Side-chain swaps in a minibinder against cytochrome b562

A methionine of cytochrome b562 from Marinomonas lies against the third helix of a 78-residue minibinder, in a largely hydrophobic site with charged edges. All structures and binding changes described here are computed predictions, unconfirmed by measurement.

Target sequence: MYKRLFIGALATFAISTNVMAHGACEARPLHDDMVGIQKKLKAMSGSLKSGDNEQAAINVEQVITLFKNAREQTPYLFVEKKLSGDELAKEMAEYQSVIDDTIVVFTSLETALENNDSAKIKSLMGQIGKQKHIGHSNFKADC

Starting binder: SDDFMDAFRAIFQRLLNILERAGDEEAARQLRSMMSMFRRADDDDDDDDDDGAIFFFFAILMAGLEKLNQRGRRRRRR

The predicted pose of the binder on its target:
């Protein structure tokens, strides 16, 4: 059971966003994608609780679409560090690899949902009831 | 399954490397701390069976992406 540490990690994430950490409008495109991802994960959790794997798969597809959009955004850290040229291209490639590998994980989940593989879905998601904390504290940043 | 754990490790290591190269040592340290909490929950947690791994992955991934997208600011003003 991962319940205790999971809750703590989510609280830390929410606190960070509450400090108006983003301040900079250049951070907004990736931030908006992350907000959308959290929202779709919450919708997916609701769909799973109601036994609607078809709707959950749609929610996962929406998450994948948002990660694909996030893939094309420049993380603000790269802007703040004034990366350019080959240096920027290298760091963007590393960032994009993070996103691509994440998309593979979500694609496995989408496939399990489309196949109604209940054991795999439960394995991937854990206990849905323990995710309410995530939906509670997520969207604190403006710009 | 083992596929998710291997993917998770690779993803987080890459994310840490980006943060460290960019010189944001505080963000890297915070992400490492979260990963350490995740590993303790996962290690020898009797029956990991991978049921919860992706959920912890999402929480830490989103926190790490947030650190990539934050301004380089201090925890609090002194």
């Amino acid at each position: 059971m991962y319940k205790r540490l999971f809750i703590g990690a989510l609280a830390t994430f929410a606190i960070s966003t509450n400090v108006m950490a983003h301040g900079a409008c250049e951070a907004r495109p990736l931030h908006d994608d992350m907000v959308g991802i959290q929202k779709k994960l919450k919708a997916m959790s609701g769909s799973l609780k109601s036994g609607d794997n078809e709707q959950a798969a749609i929610n996962v597809e929406q998450v994948i679409t948002l990660f694909k959009n996030a893939r094309e955004q420049t993380p603000y850290l790269f802007v703040e560090k004034k990366l350019s040229g080959d240096e920027l291209a290298k760091e963007m490639a590393e960032y994009q690899s993070v996103i691509d590998d994440t998309i593979v994980v979500f694609t496995s989940l989408e496939t399990a949902l489309e196949n109604n593989d209940s054991a795999k879905i439960k394995s991937l998601m854990g206990q849905i009831g323990k995710q309410k904390h995530i939906g509670h504290s997520n969207f604190k940043a403006d710009c | 399954s083992d596929d998710f754990m291997d993917a998770f490790r690779a993803i987080f290591q890459r994310l840490l490397n980006i943060l460290e190269r960019a010189g944001d040592e505080e963000a890297a340290r915070q992400l490492r701390s979260m990963m350490s909490m995740f590993r303790r929950a996962d290690d020898d947690d009797d029956d990991d069976d991978d049921d919860g791994a992706i959920f912890f992955f999402f929480a830490i991934l989103m926190a790490g992406l947030e650190k990539l997208n934050q301004r380089g600011r201090r925890r609090r003003r002194r």

That methionine is the target's M34. Each round alters the running best and is compared with it. Swapped positions belong to the binder, and the residues they contact belong to the target.

Round 1. L to I at position 65 is expected to hurt binding. Leucine rests on the target's M34 and I99, whereas isoleucine keeps M34 but trades I99 for L30 as the pose shifts. Branching near the backbone may shorten its reach toward I99. Leucine stays.

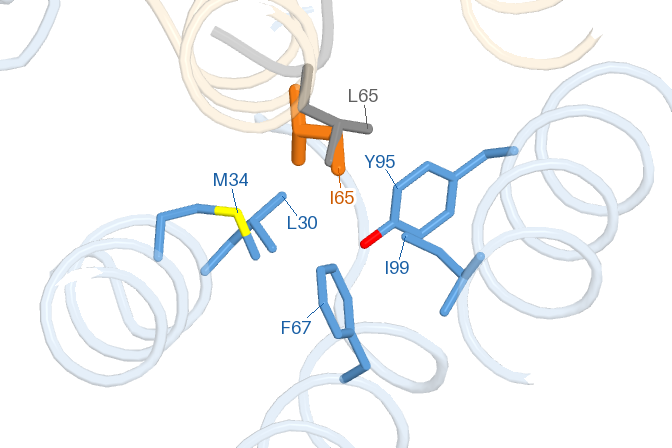
L to I at binder position 65 near target L30, M34 and I99, with the old side chain gray, the new one orange and target residues blue. In every panel, a dashed line is a polar contact in that particular model; the text follows the consensus of the predictions, so the two can differ.

Round 2. R to K at position 73 leaves predicted binding essentially unchanged. Neither side chain makes lasting contact with the target from this loop, and both are positive, which probably explains the indifference. Arginine is retained.

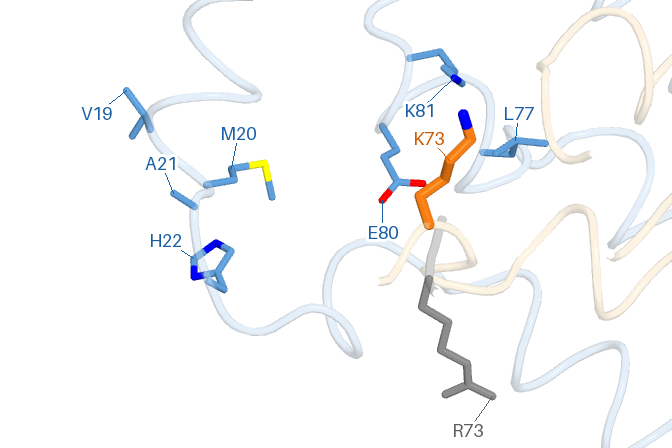
R to K at position 73, with target L77, E80 and K81.

Round 3. F to L at position 55 is predicted to make little difference to binding. Phenylalanine meets the target's I134, while leucine, in a shifted pose, meets S45, I128 and Q131. The ring appears dispensable, but the swap is not kept.

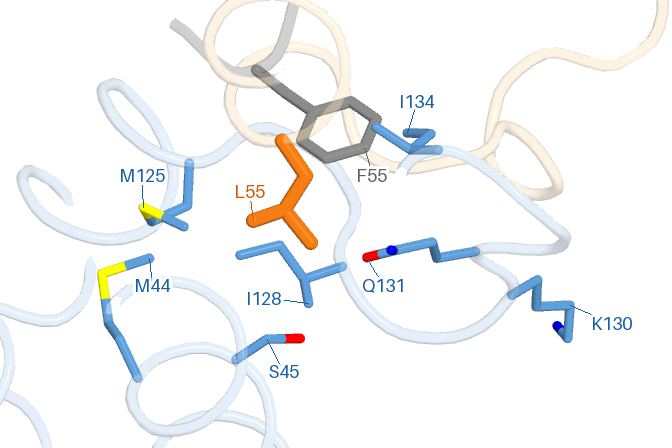
F to L at position 55, with target S45, I128, Q131 and I134.

Round 4. E to L at position 66 is predicted to weaken binding. Glutamate only grazes the target's H31 and M34; leucine lies against M34 and A141. The pose moves, and binder R14 loses its salt bridge to target E94. That bridge also disappears harmlessly in round 3, so the cause is unclear. Glutamate stays.

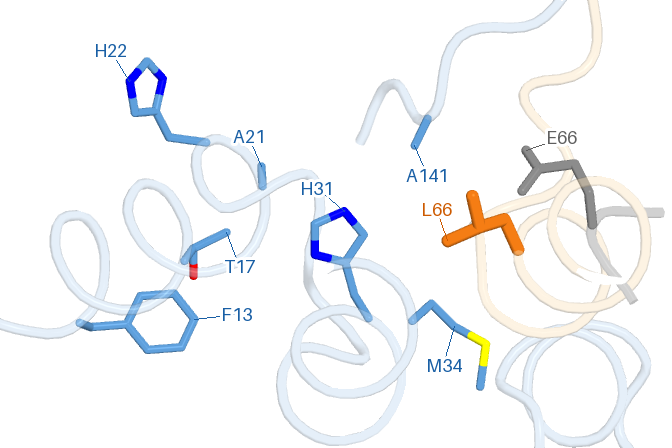
E to L at position 66, with target H31, M34 and A141.

Round 5. Together, E to Y at position 66 and L to A at position 68 are expected to hurt binding severely. No reliable arrangement of the complex emerges. Alanine may be too short to replace leucine against the target's Y95, or tyrosine too bulky beside H31 and M34; the effects cannot be separated. Both swaps are dropped.

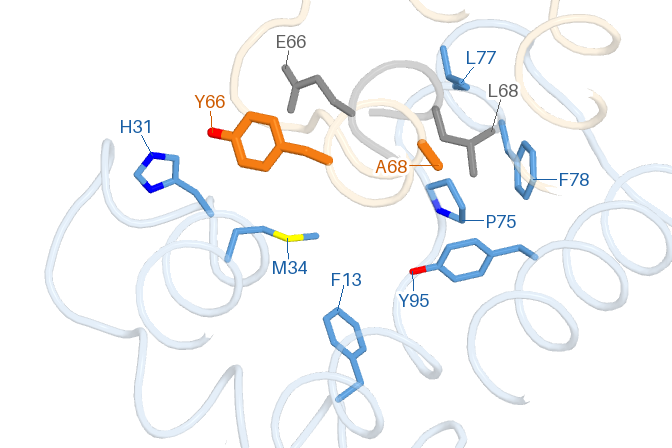
E to Y at position 66 and L to A at position 68, with target H31, M34, L77 and Y95.

Round 6. L to F at position 65 is predicted to strengthen binding. The ring keeps leucine's contacts with the target's M34 and I99 and adds F67 and V98. It plausibly fills this hydrophobic hollow better than leucine or isoleucine, although binder L61 leaves target F67 and T102 as the pose adjusts. This design becomes the running best.

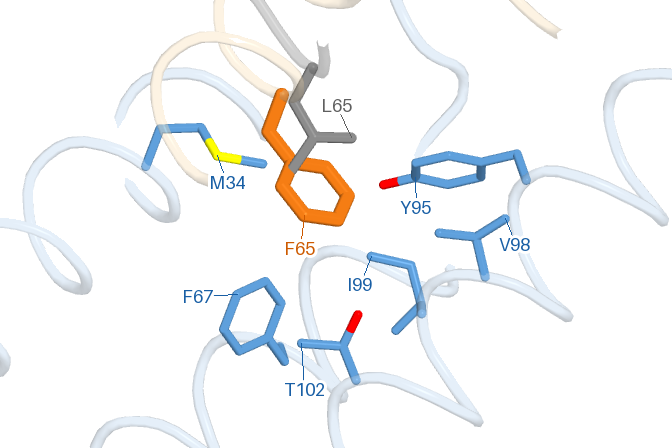
L to F at position 65, with target M34, F67, V98 and I99.

Round 7. D to F at position 51 with F to H at position 58 is predicted to weaken binding greatly. Position 51 keeps the target's K49 and adds S45, but gives up a negative charge beside that lysine. Position 58 holds L41 and exchanges M44 and F106 for Q38, suggesting that histidine is too polar for the hydrophobic patch. Either swap could be responsible, and neither is kept.

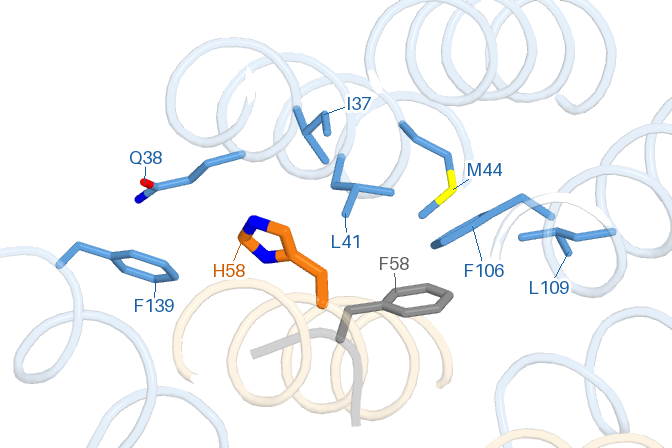
F to H at position 58, with target Q38, L41, M44 and F106.

Round 8. L to W at position 68 is expected to hurt binding badly. Leucine sits against the target's Y95 while its backbone hydrogen-bonds to Y76 and L77. With tryptophan, the binder cannot be placed with confidence, perhaps because this spot requires a side chain close to leucine's size. Leucine remains.

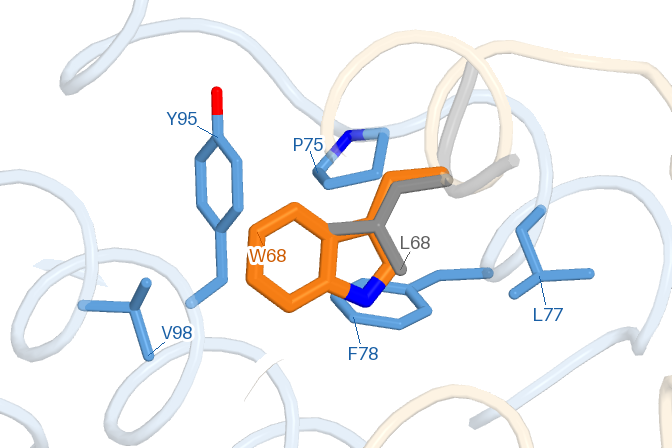
L to W at position 68, with target L77, F78 and Y95.

Round 9. A large weakening of binding is predicted for R to H at position 14. Arginine forms salt bridges with the target's E94 and D101 and a hydrogen bond with S97. Histidine hydrogen-bonds to E94 and still touches V98, but, being shorter and mostly neutral, probably cannot span the acidic pair. Arginine stays.

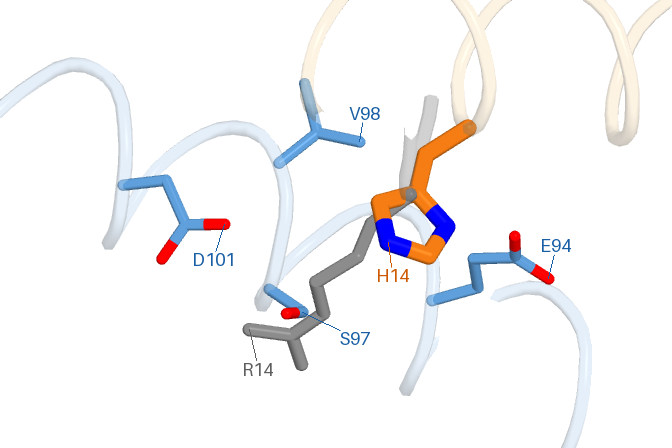
R to H at position 14, with target E94, S97, V98 and D101.

Round 10. I to L at position 11 plus A to V at position 53 is expected to hurt binding. Leucine adds the target's V98 and D101 to isoleucine's contact with T102, while position 53 only skims the target in either form. The pose shifts and binder I54 loses target I128, but the contacts do not single out a cause. Both swaps are discarded.

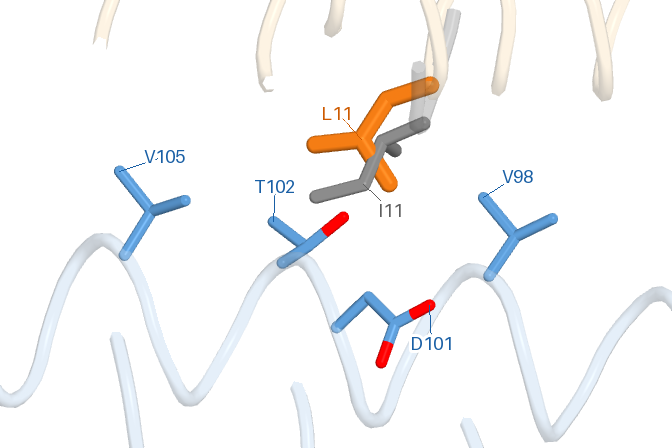
I to L at position 11, with target V98, D101 and T102.

Round 11. A to S at position 59 is expected to help binding. Alanine touches the target's F139, whereas serine hydrogen-bonds to Q38, and binder F55 also settles against Q38. A small hydroxyl seems to suit this polar neighbour. Serine joins the running best.

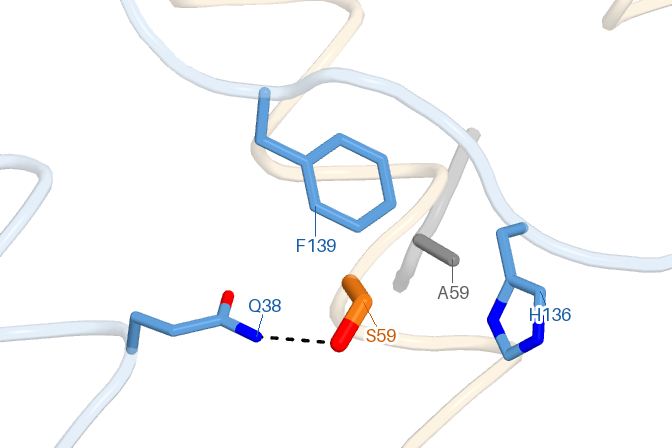
A to S at position 59, with target Q38 and F139.

Round 12. F to E at position 55 with K to L at position 67 is predicted to strengthen binding. Position 55 moves from the target's Q38 and K42 to S45; position 67 has no stable partner before or after. Binder F8 gains target F106 and binder I60 gains target F139, while the serine's bond to Q38 is lost. The benefit may be indirect and cannot be assigned to either swap. Both are carried forward.

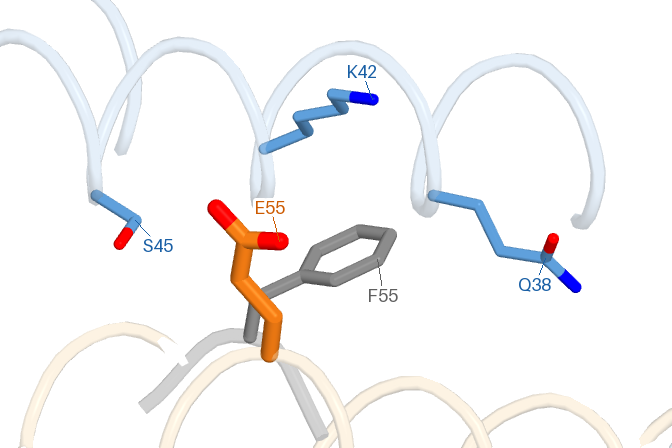
F to E at position 55, with target Q38, K42 and S45.

Round 13. F to I at position 4 is predicted to weaken binding. Phenylalanine covers the target's V105, L124, M125 and I128, and its backbone bonds to Q127. Isoleucine retains only V105 and L124, probably being too small to span the patch. Phenylalanine stays.

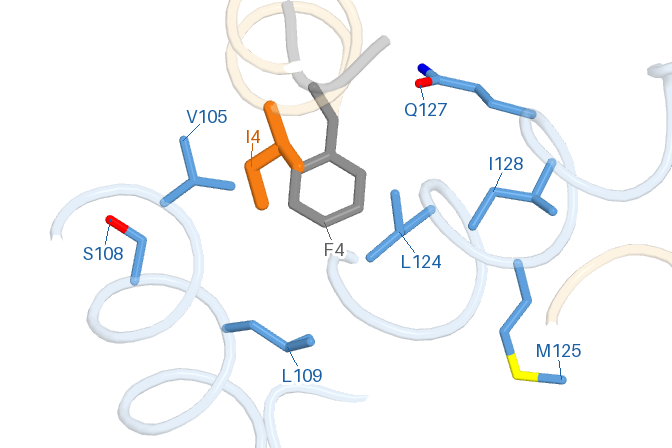
F to I at position 4, with target V105, L124, M125 and I128.

Round 14. F to Y at position 8 is expected to hurt binding. Phenylalanine lies on the target's V105 and F106, but tyrosine holds no lasting contact. Its hydroxyl is presumably unwelcome on this nonpolar surface, and the swap is dropped.

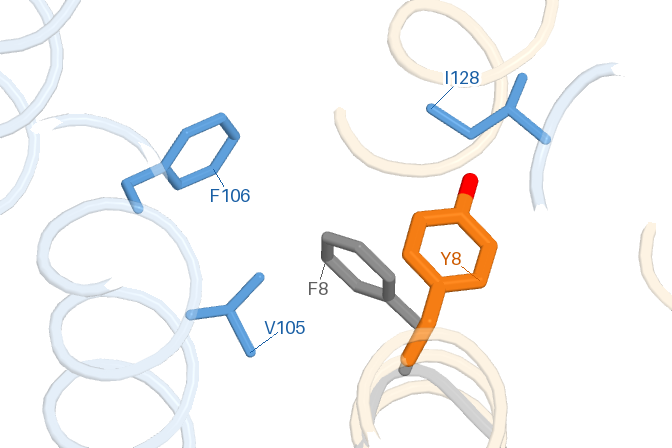
F to Y at position 8, with target V105 and F106.

Round 15. Predicted binding is about level after F to M at position 4 and A to I at position 41. Methionine gives up the target's M125 and I128 but reaches F106 and L109. Position 41 moves from K132 to K130 and Q131, with a backbone bond to Q127. Methionine may be an adequate substitute, or isoleucine may offset a loss. The running best is unchanged.

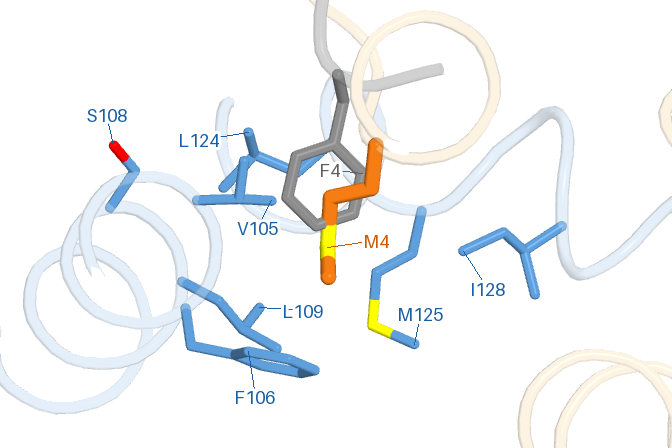
F to M at position 4, with target V105, F106, L109 and L124.

Round 16. F to L at position 4 is expected to hurt binding. Leucine keeps the target's L124 and picks up L109 and K120, but leaves V105, M125, I128 and Q127. As with isoleucine, a short branched chain seems to cover this patch poorly. Phenylalanine is retained.

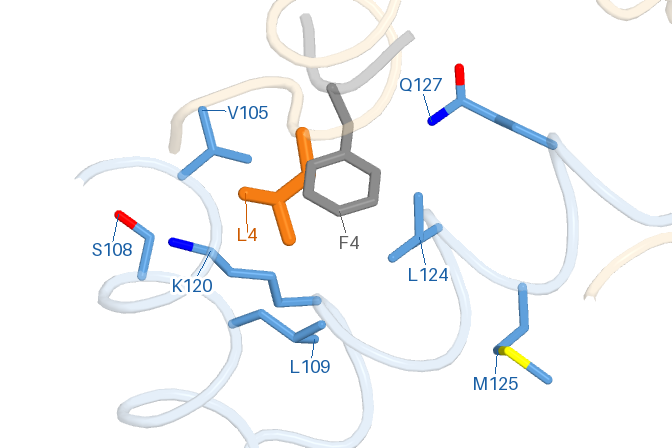
F to L at position 4, with target V105, L109, K120 and L124.

The overall best is the round 12 design, predicted to bind far more strongly than the start. It carries F to E at position 55, A to S at 59, L to F at 65 and K to L at 67.

Final binder: SDDFMDAFRAIFQRLLNILERAGDEEAARQLRSMMSMFRRADDDDDDDDDDGAIEFFFSILMAGFELLNQRGRRRRRR

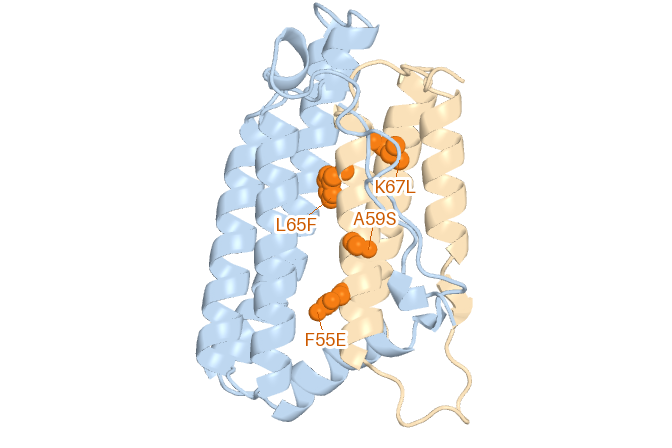
The final complex, with the target pale blue, the binder pale orange and side chains that differ from the start as orange spheres.

The predictions favor phenylalanine on this target's hydrophobic patches: at binder position 65 against M34, F67, V98 and I99, at position 4 against V105, L124, M125 and I128, and at position 8 against V105 and F106. Phenylalanine at 58, facing target L41, M44 and F106, also looks worth keeping, though it is changed only in a pair. They further favor arginine at 14 for target E94 and D101, leucine at 68 beside target Y95, and serine over alanine at 59. Positions 55 and 73 appear tolerant, and glutamate at 55 is favored in combination with leucine at 67. The predictions argue against isoleucine or leucine at 4, tyrosine at 8, histidine at 14, isoleucine at 65, leucine at 66 and tryptophan at 68.